User: The target is the molybdopterin synthase catalytic subunit from unclassified Desulfobacterales.

Target sequence: MDPASMIHAIKQDPRYPECGMILCHNGVVRGRSLSGRPVSALDVKVDRNRLEDILAEQRQRPGIIDIIADIREGLLQQGEDIMVVVIAGSTRKKALPVLSEVIDRIKKEVVNETEYFG

Starting minibinder: GDDDDDLIEDLALLLKLMFDDKSSYSQIMIEANDDDDDDLLEAFANSLNENPSNDNTADIELPKEYEELFEKGIEEAKKKGFISDSFKIYVYYS

Modelled complex:
Amino acid sequence: MDPASMIHAIKQDPRYPECGMILCHNGVVRGRSLSGRPVSALDVKVDRNRLEDILAEQRQRPGIIDIIADIREGLLQQGEDIMVVVIAGSTRKKALPVLSEVIDRIKKEVVNETEYFG
Amino acid sequence: GDDDDDLIEDLALLLKLMFDDKSSYSQIMIEANDDDDDDLLEAFANSLNENPSNDNTADIELPKEYEELFEKGIEEAKKKGFISDSFKIYVYYS
């Protein structure tokens, strides 16, 4: 699911009038690692149950209207989307720290990545 | 000021979200109500999104009046370990 479609879904929520900020994080496979090595592919494994638990927990934080995520699994090439995470919150102060924590937990507890260099 | 401190922390989080990954780069889209601070963060994110990098650098254009704020955000992100101490940014001021 693409970012625009996910944002649109949030705008259809009956609670959308309470929304002050929508943040979308779109993670994409690099063509080169941070060390400069060419990256040919990224193999991604996803713990779907852990993801659902994290999102359900984080949705309970004050000022959070919704959090939705779409994470691709399998062998991904340079330039392909890995994940899209969208959060809707009442204000920036409520939404931004939660997004940061959600992304941290996804990377630590949900996603396992193996880089293949060219 | 204390209001600037909140915005500096939020800018540091934005930088973390965009540059804290070895195997991927991140783009951040922001849709917010008409708050000047939210509009500023959106402008920073849009500028950074246009220059996705495979290393610890960015090349962006900013209004001159935001130079100090942005530099404090970078410093805060480095202080918290959100981005590398060697992070470099090339800014065009207008």

Model: All structures and binding effects here, however plausible, are computed rather than measured.

User: The first design puts asparagine in place of Asp10, serine in place of Tyr25 and Asn54, and glutamate in place of Asp38. Both aspartates pair with target Arg92, Tyr25 rests on target Val28 and Arg30, and Asn54 contacts little. Is that beneficial, detrimental or neutral?

Model: Strongly detrimental, by prediction. Both Arg92 salt bridges and the Val28 packing disappear, and any of these losses could contribute.

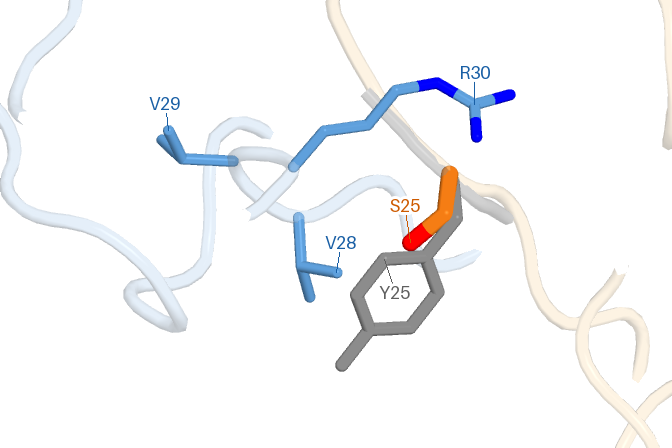
Serine (orange) in place of binder Tyr25 (gray), beside target Val28 and Arg30 (blue). The close-ups each come from a single predicted structure, whose polar contacts are dashed; only those that persist from model to model count as bonds in the text.

User: Binder Ser24 and Tyr25 hydrogen-bond through their backbones to target Arg30 and Val28, respectively. Does glutamate in place of Ser24, with lysine in place of Tyr25, weaken binding?

Model: No, predicted binding is stronger, and this becomes the parent sequence. Both backbone bonds persist. Glu24 meets target Ile82 and forms a salt bridge with target Lys107, perhaps outweighing repulsion from target Glu113 and the lost tyrosine packing.

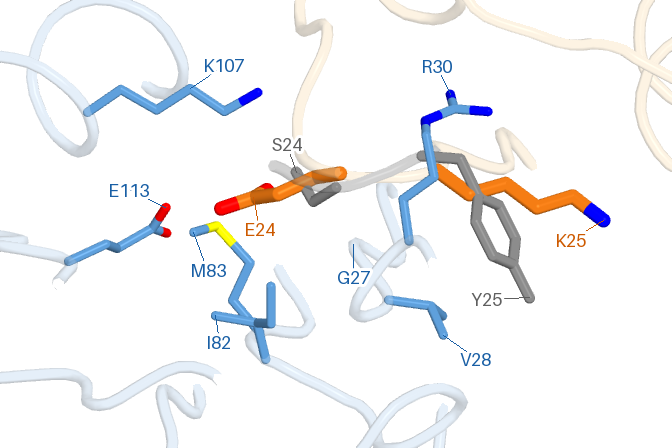
Binder mutations Glu24 and Lys25, with target Val28, Ile82 and Lys107.

User: Binder Lys16 bonds with target Ser100 and Asp104, Leu17 nestles against target Leu99, Ser100 and Ile103, and Lys25 pairs backbones with target Val28. If built, would alanine in place of Lys16, with tyrosine in place of Leu17 and Lys25, beat the parent sequence?

Model: Probably not; it would fall far short. No reliable binding arrangement emerges. A missing salt bridge or crowding at binder position 17 might be responsible.

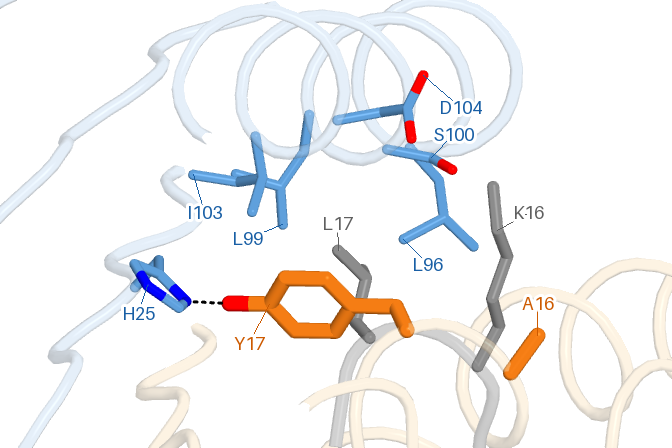
Binder mutations Ala16 and Tyr17, with target Leu99, Ile103 and Asp104.

User: Binder Glu31 pairs with target Lys11, and Lys25 makes its backbone bond. Is methionine in place of Glu31, with leucine in place of Lys25, beneficial, detrimental or neutral?

Model: Detrimental, as modelled. The backbone bonds survive and Met31 reaches target Ile7, but that packing apparently cannot replace the salt bridge.

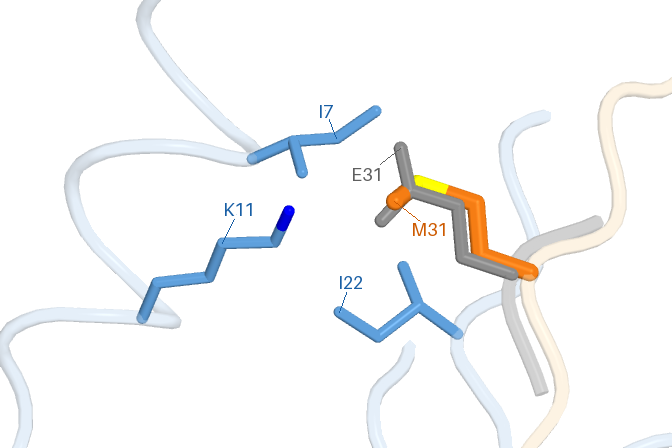
Binder mutation Met31, with target Ile7, Lys11 and Ile22.

User: Consider isoleucine in place of Leu13, leucine in place of Ser23, aspartate in place of Ser53 and proline in place of Asp55. Leu13 touches target Leu96 and Pro97, while Ser23 pairs backbones with target Arg30, which the other two only graze. Is binding weaker?

Model: No, it is predicted to be stronger, and all four carry forward. Ile13 retains target Leu96, and Leu23 lies against target Glu113 and Glu115. Asp53 bonds with target Arg30 and Gly31, while Pro55 meets target Arg30 and Leu34. Closer engagement by the binder's loops plausibly helps.

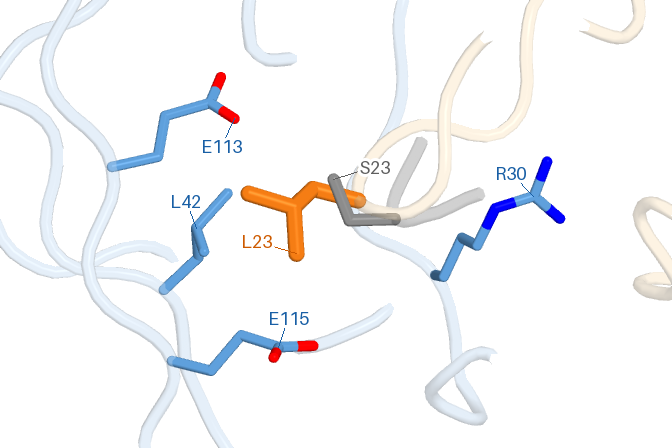
Binder mutation Leu23, with target Arg30, Glu113 and Glu115.

User: Binder Leu17 sits against the target helix, while Asn56 has no consistent partner. Would isoleucine in place of Leu17, with lysine in place of Asn56, beat the parent sequence?

Model: Most likely, yes, and both are kept. Ile17 preserves the helix contacts, while Lys56 touches target Leu34 and hydrogen-bonds to its backbone, possibly adding an anchor.

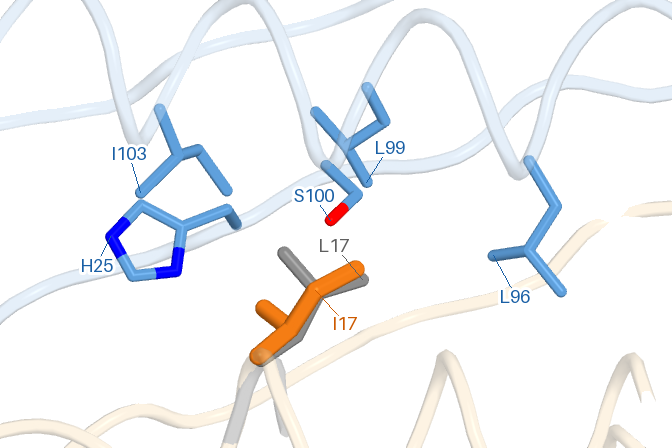
Binder mutation Ile17, with target Leu99, Ser100 and Ile103.

User: Binder Glu24 touches target Arg30 and Ile82, and Ile30 touches target Met21 and Leu23. How would you label valine in place of Glu24 with leucine in place of Ile30?

Model: Strongly detrimental, by prediction. Those contacts persist, although binder Ile28 loses target His25 and binder Lys56 loses its hydrogen bond. The contacts do not readily explain so large a drop.

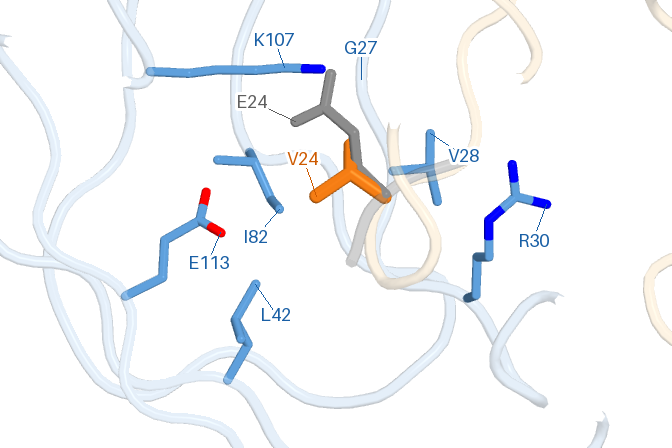
Binder mutation Val24, with target Gly27, Arg30 and Ile82.

User: Binder Asp10 and Leu41 contact target Arg92, and Ile28 touches target His25. Do tyrosine in place of Asp10, valine in place of Ile28 and phenylalanine in place of Leu41 weaken binding?

Model: Yes, predicted binding is much weaker. Both rings add packing along the target helix, but the Asp10 salt bridge vanishes and Val28 loses His25. Charge pairing may matter more here than bulk.

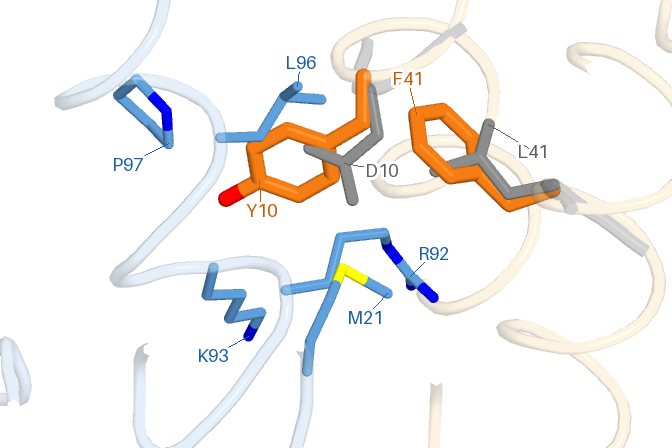
Binder mutations Tyr10 and Phe41, with target Arg92 and Leu96.

User: Binder Glu24, Leu41 and Asp53 touch target Ile82, Arg92 and Arg30, respectively. Would leucine in place of Glu24, aspartate in place of Leu41 and glutamate in place of Asp53 beat the parent sequence?

Model: Probably not; it would trail badly. Asp41 gains a salt bridge and Leu24 adds packing, but Glu53 loses the bonds to target Arg30 and Gly31, perhaps because it is too long.

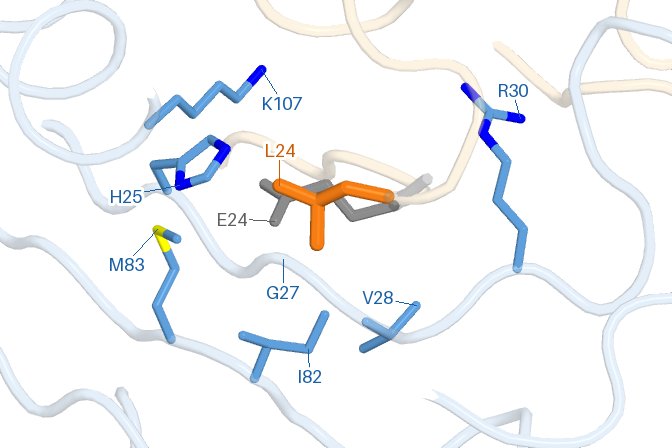
Binder mutation Leu24, with target Gly27, Val28 and Ile82.

User: Choose a label for threonine in place of Asp21 and Asn54, lysine in place of Glu24 and glutamate in place of Asp53. All four originals contact target Arg30, Asn54 only faintly, and Asp21 also pairs with target Lys107.

Model: Strongly detrimental, as computed. Thr21 and Glu53 lose the salt bridges, and Lys24 leaves target Ile82. Removing negative charge probably suits this basic patch poorly.

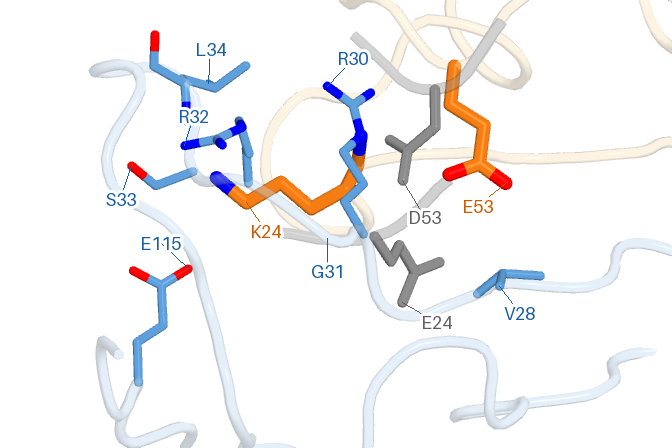
Binder mutations Lys24 and Glu53, with target Arg30 and Gly31.

User: Binder Ile13 touches target Leu96 and Pro97, while Lys16 and Asp21 pair with target Asp104 and Lys107. Do asparagine in place of Ile13, glutamate in place of Lys16 and tyrosine in place of Asp21 weaken binding?

Model: Yes, expected binding is far weaker, and the binder's placement becomes uncertain. Removing a hydrophobic side chain and disrupting two charge pairs may undermine the helix contact.

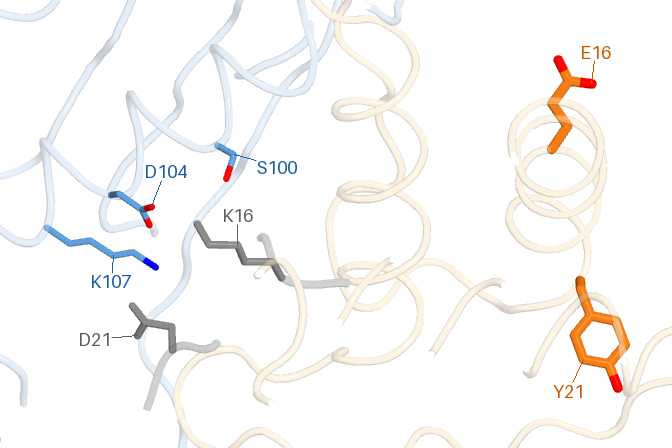
Binder mutations Glu16 and Tyr21, overlaid on the earlier pose, with target Asp104 and Lys107.

User: Binder Leu23 lies against target Glu113 and Glu115, and Lys25 against target Arg30. Would arginine in place of Leu23, with glycine in place of Lys25, beat the parent sequence?

Model: Probably not; it would fall short. Arg23 pairs with both glutamates, but target Arg30 loses the lysine's packing and its salt bridge to binder Asp53. Flexible glycine may also loosen the strand.

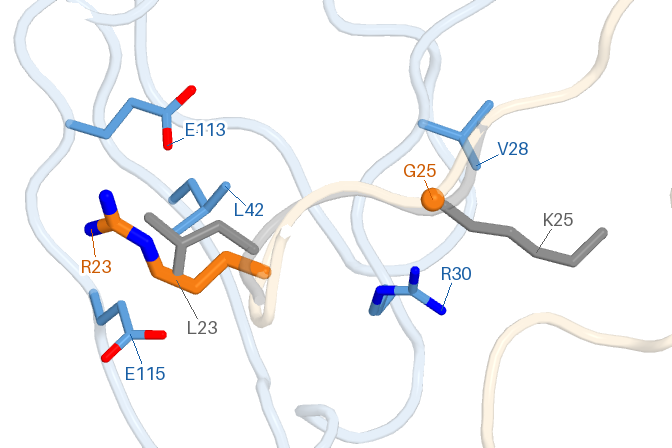
Binder mutations Arg23 and Gly25, with target Arg30, Glu113 and Glu115.

User: Binder Asp21 pairs with target Lys107, and Lys25 leans on target Arg30. Is tyrosine in place of Asp21, with tryptophan in place of Lys25, beneficial, detrimental or neutral?

Model: Strongly detrimental, by prediction. The rings reach target Ile103 and Val28, but binder positions 21 and 53 lose their salt bridges, which likely costs more.

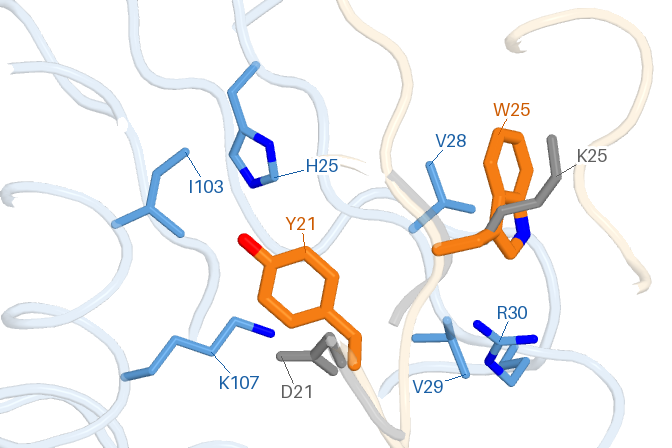
Binder mutations Tyr21 and Trp25, with target Val28, Arg30 and Lys107.

User: Binder Lys22 touches target Leu34, Gln27 pairs backbones with target Asn26, and Ile28 touches target His25. Do proline in place of Lys22, phenylalanine in place of Gln27 and valine in place of Ile28 weaken binding?

Model: No, modelled binding is stronger, making this the parent sequence. Pro22 adds a backbone bond to target Arg30, and Phe27 covers target Val28, though the His25 packing goes. A stiffer loop and extra hydrophobic contact could explain the gain.

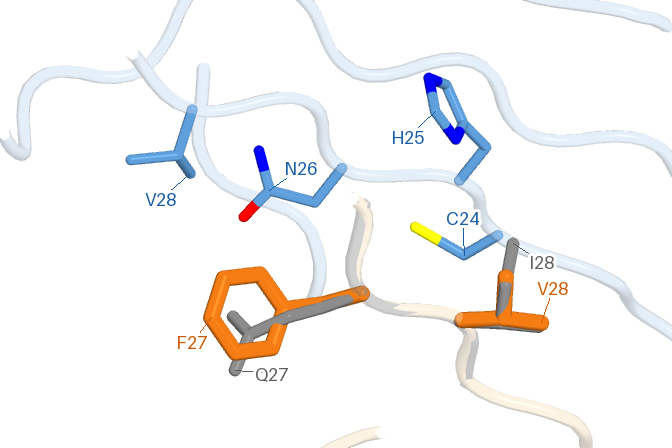
Binder mutations Phe27 and Val28, with target His25, Asn26 and Val28.

User: Take valine in place of Pro22, alanine in place of Ser26, leucine in place of Phe27 and aspartate in place of Ile30. The originals contact target Leu34, His25, Val28 and Leu23, respectively. If built, would this design win?

Model: Probably not; it would fall far behind, with no dependable complex predicted. Charge beside target Met21 and Leu23 is one suspect, and losing the serine's hydrogen bond is another.

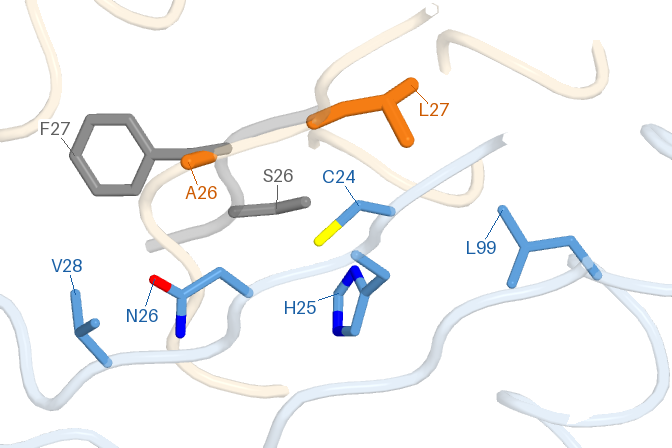
Binder mutations Ala26 and Leu27, with target His25 and Val28.

User: Which label fits arginine in place of Glu24 and Ile30, glutamine in place of Met29 and histidine in place of Asp38? The acids pair with target Lys107 and Arg92, Met29 touches target Pro3, and Ile30 touches target Leu23.

Model: Strongly detrimental, as modelled. Arg24 pairs with target Glu113, but both original salt bridges and both hydrophobic contacts disappear, probably outweighing that gain.

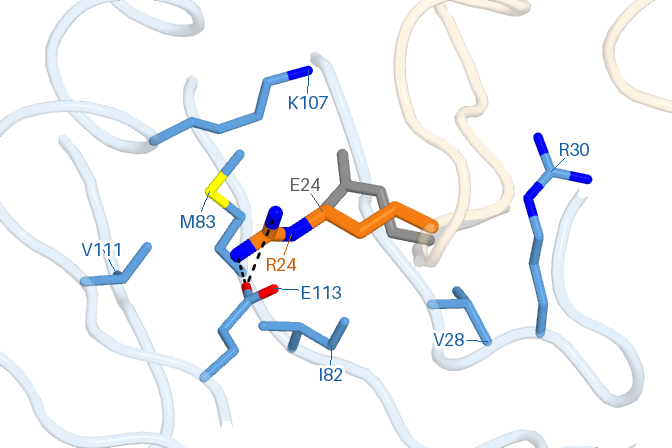
Binder mutation Arg24, with target Lys107 and Glu113.

User: Binder Glu31 pairs with target Lys11, and Asn33 shares a backbone bond with target Gly20. Do leucine in place of Glu31 and arginine in place of Asn33 weaken binding?

Model: Yes, predicted binding is much weaker. Leu31 meets target Ile7 and Ile22, but both earlier bonds vanish, possibly freeing the strand's end.

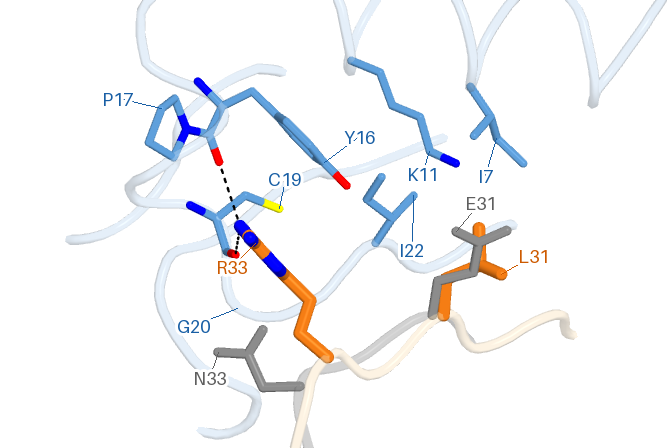
Binder mutations Leu31 and Arg33, with target Ile7, Lys11 and Gly20.

User: Binder Glu9 has no regular partner, and Ala32 only brushes target Gly20 and Met21. Would isoleucine in place of Glu9, with glycine in place of Ala32, beat the parent sequence?

Model: Probably not; it would fall short. Contacts at both positions are unchanged, so the cause may be indirect: glycine can destabilize strands, and binder Asp10 loses its salt bridge to target Lys93.

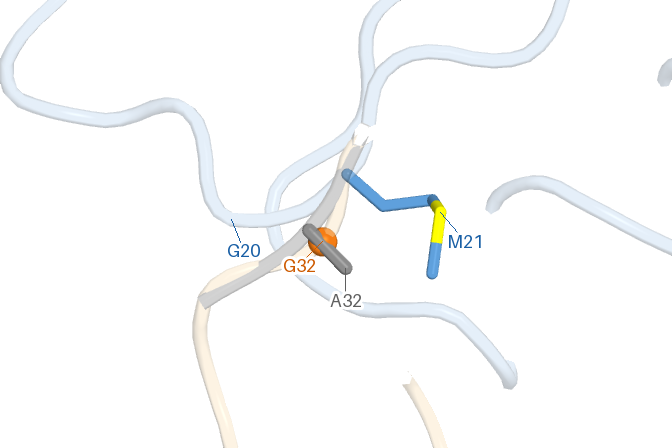
Binder mutation Gly32, with target Gly20 and Met21.

User: Which design is best overall?

Model: The one that adds Pro22, Phe27 and Val28 to the binder's retained Ile13, Ile17, Leu23, Glu24, Lys25, Asp53, Pro55 and Lys56. It is predicted to bind far better than the start, with a confidently modelled interface.

Final sequence: GDDDDDLIEDLAILLKIMFDDPLEKSFVMIEANDDDDDDLLEAFANSLNENPDNPKTADIELPKEYEELFEKGIEEAKKKGFISDSFKIYVYYS

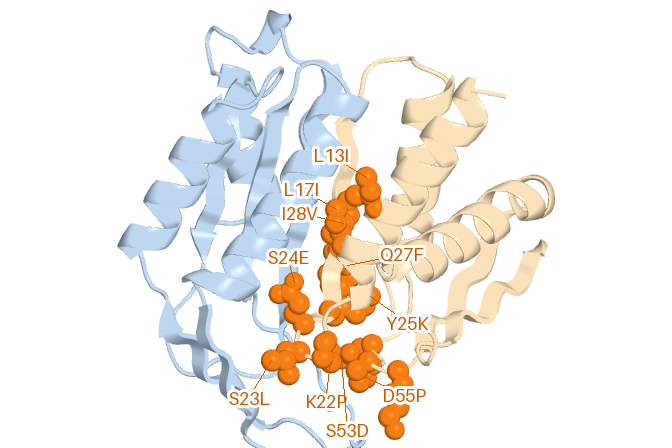
The final complex, with the target pale blue, the binder pale orange and side chains changed from the start as orange spheres.

User: What does this target want from a binder?

Model: The predictions favor a binder strand that pairs backbones with target Ile22, Cys24, Asn26 and Val28 and carries hydrophobic side chains at binder positions 27, 29 and 30. Alongside it, aliphatic residues at binder positions 13 and 17 cover the target helix from Leu96 to Ile103.

Matched charges surround this core. Binder Asp10 and Asp38 face target Arg92, Asp21 and Glu24 face target Lys107, Glu31 faces target Lys11, and Lys16 faces target Asp104. Binder Pro22, Asp53, Pro55 and Lys56 hold the target loop from Arg30 to Leu34.

Because the mutations come in groups, individual roles remain inferences. Still, the predictions favor avoiding glycine in the strand, charge at binder position 30, a longer acid at binder position 53, and hydrophobic bulk gained at the expense of a salt bridge.